Nanobody variants against a Sel1 repeat family protein

The starting design is a nanobody with no reliably predicted position on its target, a Sel1 repeat family protein from Pseudomonadota. Every structure and every effect on binding described here comes from computer prediction, not measurement.

Target sequence: MVDQLNEKKAFLTWEKSVVSLKTDARQGSARAQRLLAMRYLRGRGVPKDETIAFYWMQLAAQQNFALAHRSLGELYENGSGIALDMTLAGHWYRLAAEQGDPIAKKHLQRLAQPNT

Starting nanobody: EVQLLESGGGEVQPGGSLRLSCAASGFTIKFSIVSWYRQAPGKQREWVSTIDFEGYIDYAESVKGRFTISRDNAKNTLYLQMSSLRAEDTAVYYCAKVKKLILNILDFRKAEQYWGQGTLVTVKP

The two are predicted to dock like this:
């Protein structure tokens, strides 16, 4: 019972925050655009749709936002919402790493190793 | 290469209806910000309607309630259903696609666009 109630509260919270995220994302907030993209990747407050997620992440990444650069790199690496492209994944990870993103640095190191 | 090819224009009586089509190639309409614009003789081109990749739709006040924008993603085609046509709707209608995704959707009208060649709609006096 408690777990079911907590799940219902979380779902309602996600629906309310998605409306706010859509408003802010349409007004150009890079943070909101990335968060909205993550909602579409997971189906949280919106139906799961990796293609819509990719396009929101693209908009966020155009704003020199390191978290969005890394996240876009992950989408290209996984083929999520866009055809897999390891060259573009590396490009976006490099941009995030140049801004100090330690996870993007690890991704670049992993991609530079042969057969890994 | 991005191409936009409008069709469906013609002459119509006041109060009549027309449906304009815009066949797109070189990009996917579903993942774009696409619009209809129009230009009456001697006037500046004006925005009519937009649909974006979320399916959000907006209209100019002068056409709201009379025009409906839609798309067929399988055919990669944008539509404008026009009804209750008036003499002031006489114009060349253009399909447009924002060249690059924009940071603020409210600024899409200021963004650089690809344009079609246009289709003439004439509403008889």
């Amino acid at each position: 019972m408690v777990d079911q109630l907590n799940e219902k509260k979380a779902f309602l919270t996600w629906e309310k925050s998605v409306v706010s995220l859509k408003t802010d994302a349409r007004q150009g907030s890079a943070r909101a655009q990335r968060l909205l993209a993550m909602r579409y990747l997971r189906g949280r407050g919106v139906p799961k749709d990796e293609t819509i997620a990719f396009y929101w992440m693209q908009l966020a990444a155009q704003q020199n936002f390191a978290l969005a650069h890394r996240s876009l790199g992950e989408l290209y690496e996984n083929g999520s919402g866009i055809a897999l492209d390891m060259t573009l994944a590396g490009h976006w990870y490099r941009l995030a790493a140049e801004q100090g993103d330690p996870i993007a640095k690890k991704h670049l190191q992993r991609l530079a190793q042969p057969n890994t | 290469e991005v191409q936009l090819l409008e069709s469906g224009g013609g002459e119509v009586q006041p109060g009549g209806s027309l449906r304009l089509s815009c066949a797109a190639s070189g990009f996917t309409i579903k993942f774009s910000i696409v619009s209809w614009y129009r230009q009456a003789p001697g006037k500046q081109r004006e925005w009519v309607s937009t649909i974006d990749f979320e399916g959000y739709i907006d209209y100019a006040e002068s056409v709201k309630g009379r025009f409906t924008i839609s798309r067929d993603n399988a055919k990669n085609t944008l539509y404008l259903q026009m009804s209750s046509l008036r003499a002031e709707d006489t114009a060349v209608y253009y399909c447009a696609k924002v060249k690059k995704l924009i940071l603020n959707i409210l600024d899409f009208r200021k963004a650089e666009q690809y344009w079609g060649q246009g289709t003439l709609v004439t509403v008889k006096p």

Residues are numbered sequentially along each chain, not by an antibody scheme. All mutations are in the nanobody's binding loops, CDR1 to CDR3. Each variant is built from and compared with the incumbent, the best design so far.

What follows from E to L at position 54, L to A at 101, L to Q at 103 and L to Y at 106? The result is a predicted loss. CDR2 gives up a charge and CDR3 three leucines, but neither design has a dependable pose, so contacts cannot explain why.

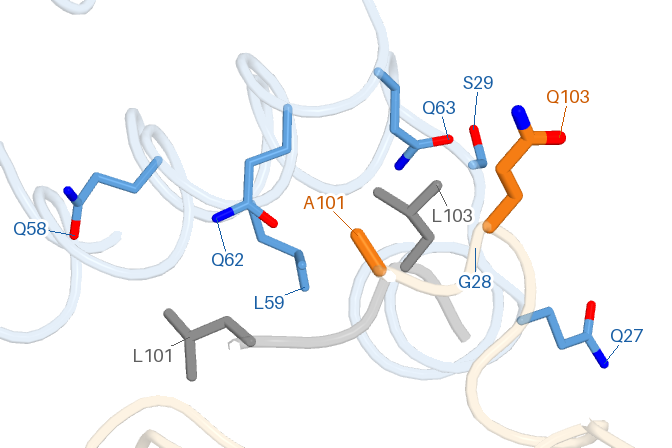
L to Q at 103 and L to A at 101 near target Q27, L59 and Q62, with old side chains gray, new ones orange and target residues blue. Each close-up shows one of several predicted models, with close polar atoms joined by dashes; only those that persist from model to model count as bonds in the text.

How does the nanobody fare with F to Y at position 53, E to Y at 54, L to A at 103 and I to F at 105? The set is computed to be unfavorable. CDR2 and CDR3 become more aromatic, yet the nanobody's placement stays uncertain.

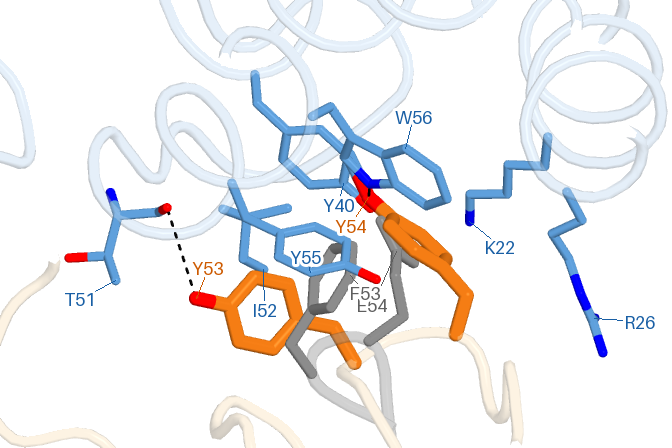
E to Y at 54 and F to Y at 53, with target R26, Y40, Y55 and W56.

What if only CDR3 changes, by I to E at position 102 and N to Y at 104? This is also a predicted loss. Trading a hydrophobic side chain for an acid and a small amide for a ring yields no clear binding mode.

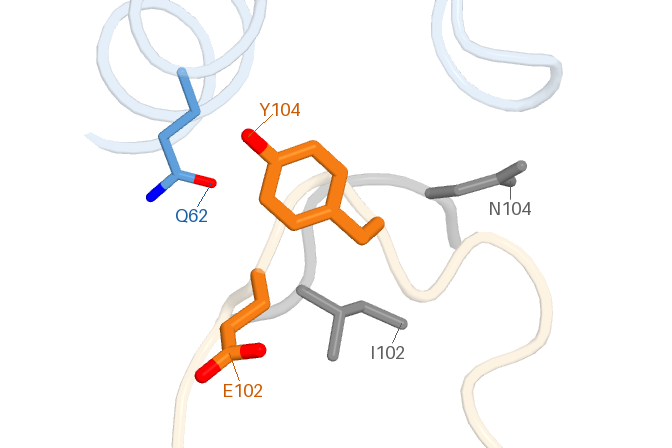
N to Y at 104 and I to E at 102 near target Q62, with the old binder laid onto the new pose.

What comes of F to V at position 31, F to W at 53, E to V at 54 and I to L at 102? They are computed to be unfavorable. Hydrophobic bulk is redistributed across all three loops without settling the nanobody on a site.

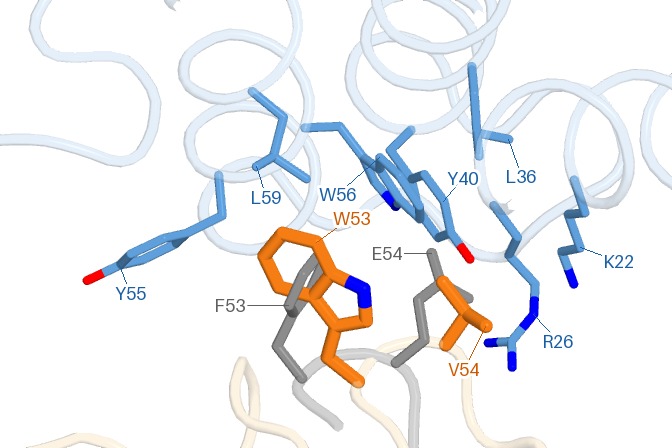
E to V at 54 and F to W at 53, with target Y40, Y55, W56 and L59.

How do F to Q at position 31, E to W at 54, I to L at 102 and L to T at 103 perform? They bring a predicted loss. CDR1 and CDR3 grow more polar and CDR2 gains a large ring, but the pose is too uncertain to interpret.

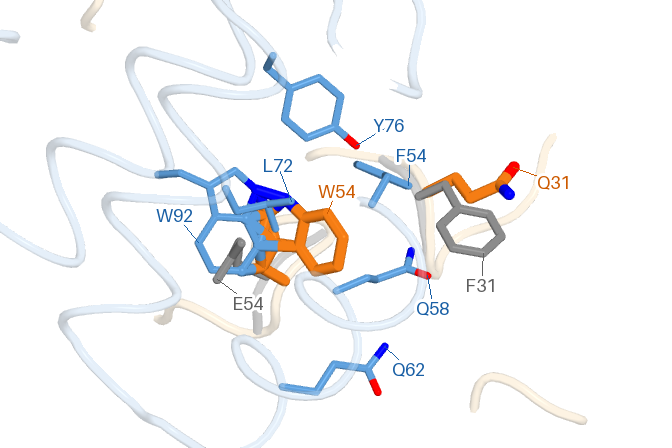
E to W at 54 and F to Q at 31 near target F54, Y76 and W92, with the old binder laid onto the new pose.

What about E to W at position 54 with I to E at 105? The pair is computed to be unfavorable. In effect a negative charge moves from CDR2 to CDR3, and the docking remains unresolved.

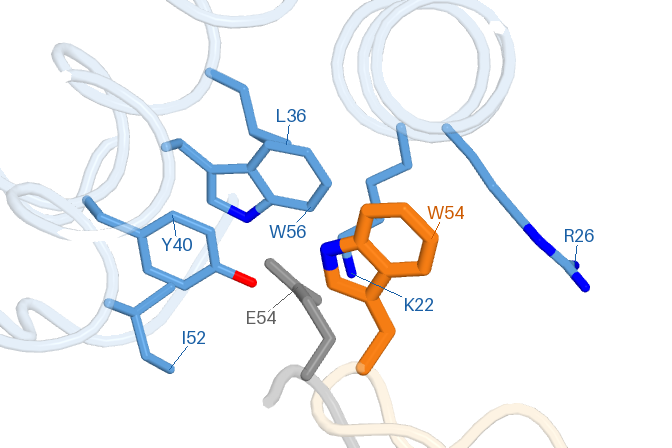
E to W at 54, with target K22, R26, Y40 and W56.

What is the effect of F to W at position 31 and E to W at 54? Another predicted loss leaves the starting design as the incumbent. Tryptophans offer broad surfaces for packing, but no trustworthy interface forms around these two.

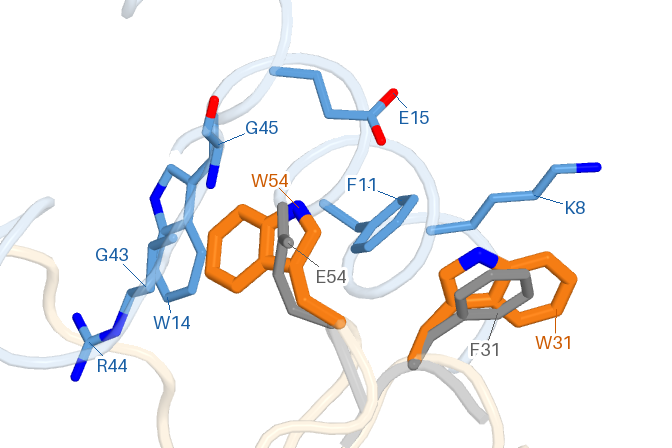
E to W at 54 and F to W at 31 near target F11, W14 and R44, with the old binder laid onto the new pose.

What happens with K to R at position 30 and E to D at 54? The predicted gain is large, and this variant becomes the incumbent. The nanobody now takes a well-defined position on a mostly helical surface. In CDR1, R30 forms a salt bridge with target D49 and rests against target I52. In CDR2, D54 hydrogen-bonds to target Y40 and W56 and lies against both.

Both mutations preserve charge, so geometry probably matters. Aspartate is one carbon shorter than glutamate and may hold its carboxylate at a better distance from the tyrosine hydroxyl and tryptophan NH. This variant cannot divide the credit between the two mutations.

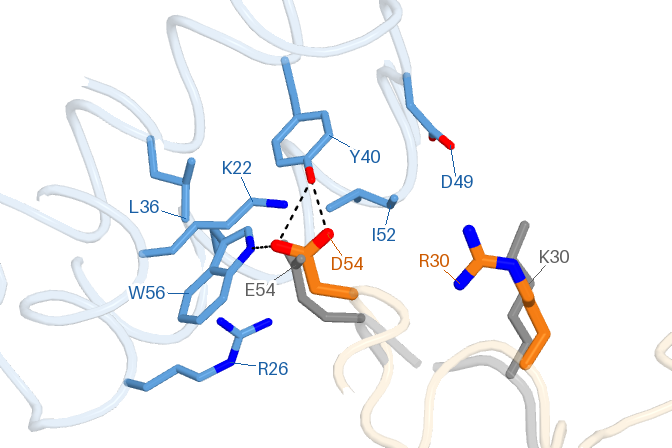
E to D at 54 and K to R at 30, with target Y40, D49, I52 and W56.

How does CDR2 respond to F to H at position 53 and Y to E at 56? The pair is computed to be strongly unfavorable. In the incumbent, F53 nestles against target Y55, W56 and L59, while the nanobody's Y56 lies along target R26. The variant has no dependable pose. Histidine may be too polar for that hydrophobic patch, and glutamate, though opposite in charge to arginine, lacks a ring to lay against it.

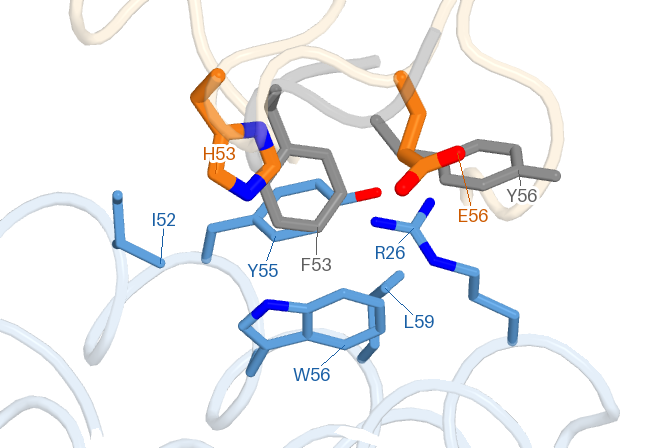
F to H at 53 and Y to E at 56, with target R26, Y55, W56 and L59.

What do D to S at position 52, D to G at 54, L to E at 103 and I to N at 105 do together? They produce a large predicted loss, and the pose becomes uncertain. Beforehand, D52 forms a salt bridge with target R26, L103 touches target Q63, and I105 sits against target R26 and W56. Serine lacks the charge, glycine cannot make the side-chain hydrogen bonds of D54, and both CDR3 positions turn polar. Any of these could contribute.

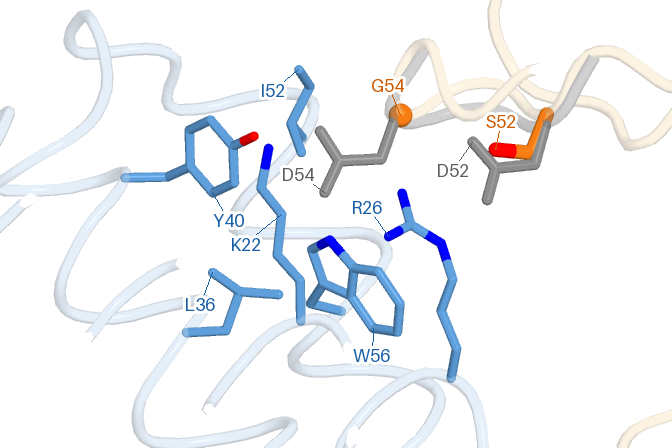
D to G at 54 and D to S at 52 near target R26, Y40 and W56, with the variant laid onto the earlier pose.

Where do R to V at position 30, F to M at 31, Y to D at 56 and L to H at 103 lead? The combination is computed to be highly unfavorable, with no clear placement. It removes the charge that pairs with target D49, the CDR1 ring that meets target T51 and Y55, and the CDR2 ring beside target R26. It also replaces the leucine next to target Q63. Lost packing is a plausible cause, though no mutation is isolated.

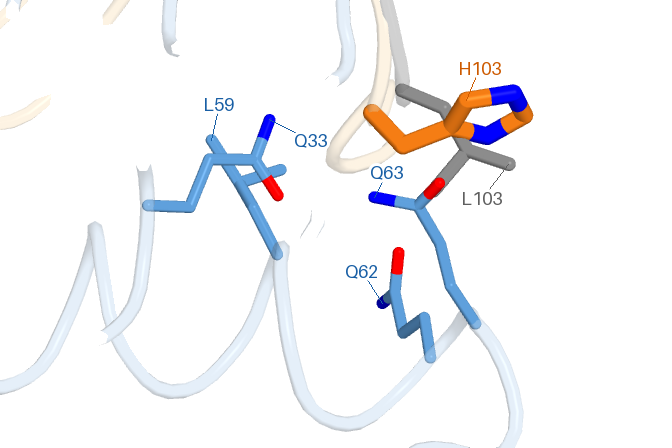
L to H at 103, with target Q33, L59, Q62 and Q63.

What results from R to K at position 30, L to P at 101, L to V at 103 and N to R at 104? This is a predicted gain, and all four mutations pass into the new incumbent. V103 keeps the backbone hydrogen bond to target Q33 and contacts target Q62 as well as Q63. R104, like the asparagine before it, hydrogen-bonds to the backbone of target Q27. The unchanged L106 gains a backbone-to-backbone hydrogen bond with target R26.

Other contacts fade. L101 lies against target L59, whereas P101 only grazes target Q58, L59 and Q62, and K30 merely brushes target D49. Proline and branched valine restrict backbone motion and may help shape CDR3 to fit. The salt bridge from position 30 appears dispensable here, which suggests that D54 matters more in the earlier gain.

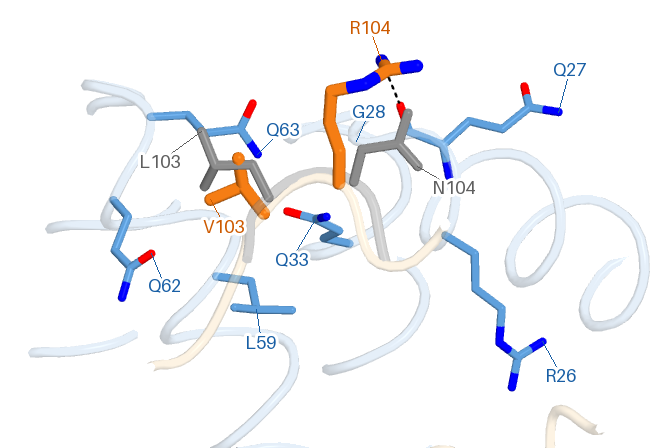
L to V at 103 and N to R at 104, with target Q27, Q33, Q62 and Q63.

How do D to Y at position 52 and I to L at 105 compare with this incumbent? They give a large predicted loss. Y52 forfeits the salt bridge with target R26 and finds no lasting partner. L105 keeps its backbone bond to target R26 and its packing there and on target W56, but no longer reaches target L59. Meanwhile D54 switches its salt bridge from target K22 to R26 and loses its hold on target Y40. Removing one acid may draw the other out of place, although the leucine could share responsibility.

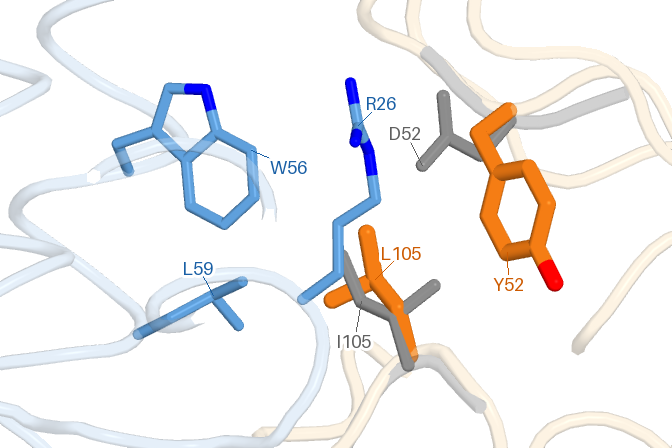
I to L at 105 and D to Y at 52, with target R26, W56 and L59.

What follows from D to N at position 54, P to G at 101, V to A at 103 and L to I at 106? The set is computed to be strongly unfavorable, and the defined pose disappears. Asparagine matches aspartate in size but cannot form the salt bridge with target K22. Glycine and alanine may loosen CDR3, while isoleucine branches close to the backbone that bonds with target R26.

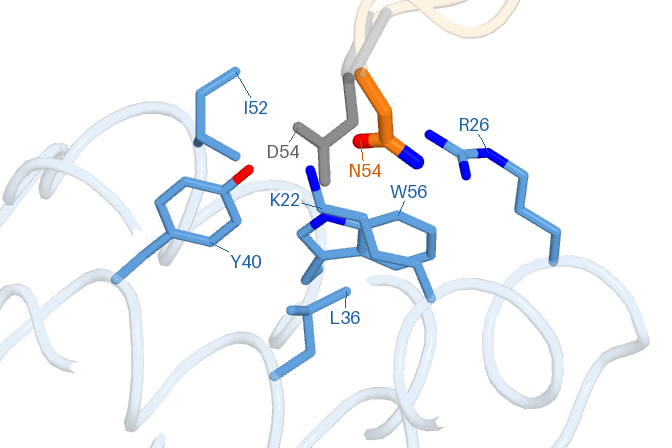
D to N at 54 near target K22, R26, Y40 and W56, with the variant laid onto the earlier pose.

What about D to W at position 54 with Y to G at 56? The predicted loss is large, and placement is again unreliable. Tryptophan is uncharged and probably too bulky for the space among target K22, Y40 and W56. Glycine leaves no side chain to cover target R26.

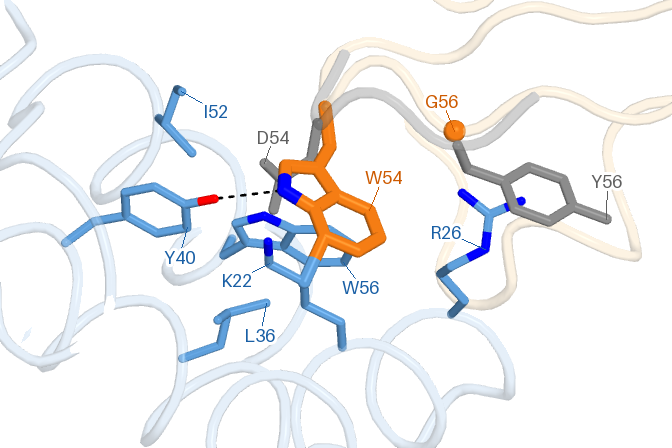
D to W at 54 and Y to G at 56, with target K22, R26, Y40 and W56.

What is the effect of F to W at position 31 and R to N at 104? The pair is computed to be roughly neutral, so the incumbent stays. W31 keeps the contacts with target T51 and Y55 and adds target I52. N104 touches target Q27 and bonds to its backbone just as arginine does. Both positions seem to allow some variation, unless opposing effects cancel.

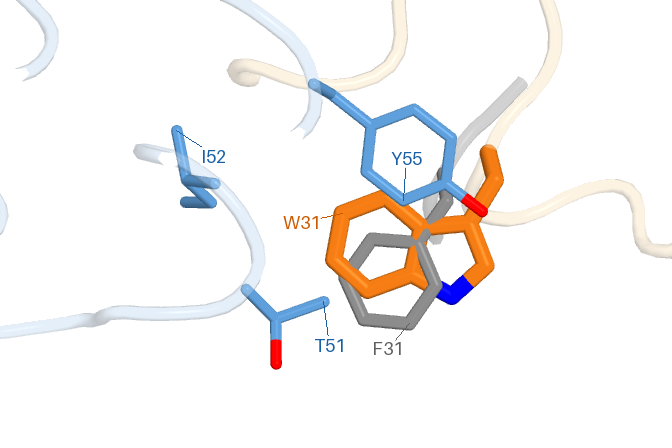
F to W at 31, with target T51, I52 and Y55.

The best design overall carries E to D at position 54, L to P at 101, L to V at 103 and N to R at 104, with position 30 back at lysine. It has a confidently modelled interface and a large predicted gain over the start.

Final nanobody: EVQLLESGGGEVQPGGSLRLSCAASGFTIKFSIVSWYRQAPGKQREWVSTIDFDGYIDYAESVKGRFTISRDNAKNTLYLQMSSLRAEDTAVYYCAKVKKPIVRILDFRKAEQYWGQGTLVTVKP

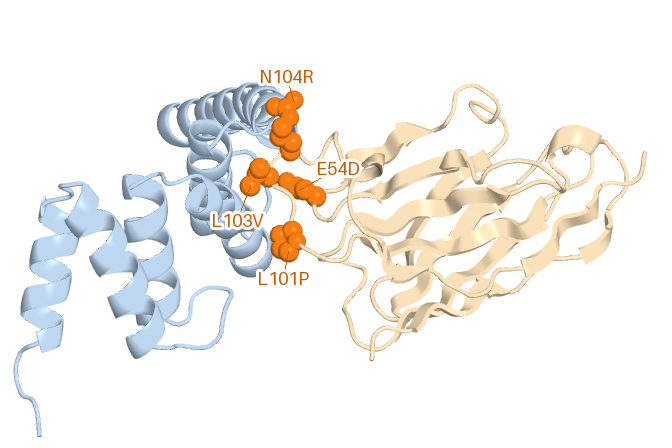
The whole final complex, with the target pale blue, the nanobody pale orange and the side chains that differ from the start as orange spheres.

For this target, the predictions favor a short acid at nanobody position 54, where it engages target K22, Y40 and W56, and a second aspartate at 52 to pair with target R26. They favor aromatic side chains around these acids: F or W at 31 against target T51 and Y55, F53 against target Y55, W56 and L59, and Y56 along target R26.

In CDR3, the preferred arrangement has I105 on the same hydrophobic patch as F53, with the backbones of I105 and L106 bonded to that of target R26. It also has proline at 101, valine at 103 beside target Q62 and Q63, and a hydrogen-bond donor such as R or N at 104. The predictions argue against removing either aspartate, putting bulk at 54, or swapping the packing side chains at 53, 56 and 105 for polar or tiny ones. Because the mutations come in groups, each single-position preference remains an inference.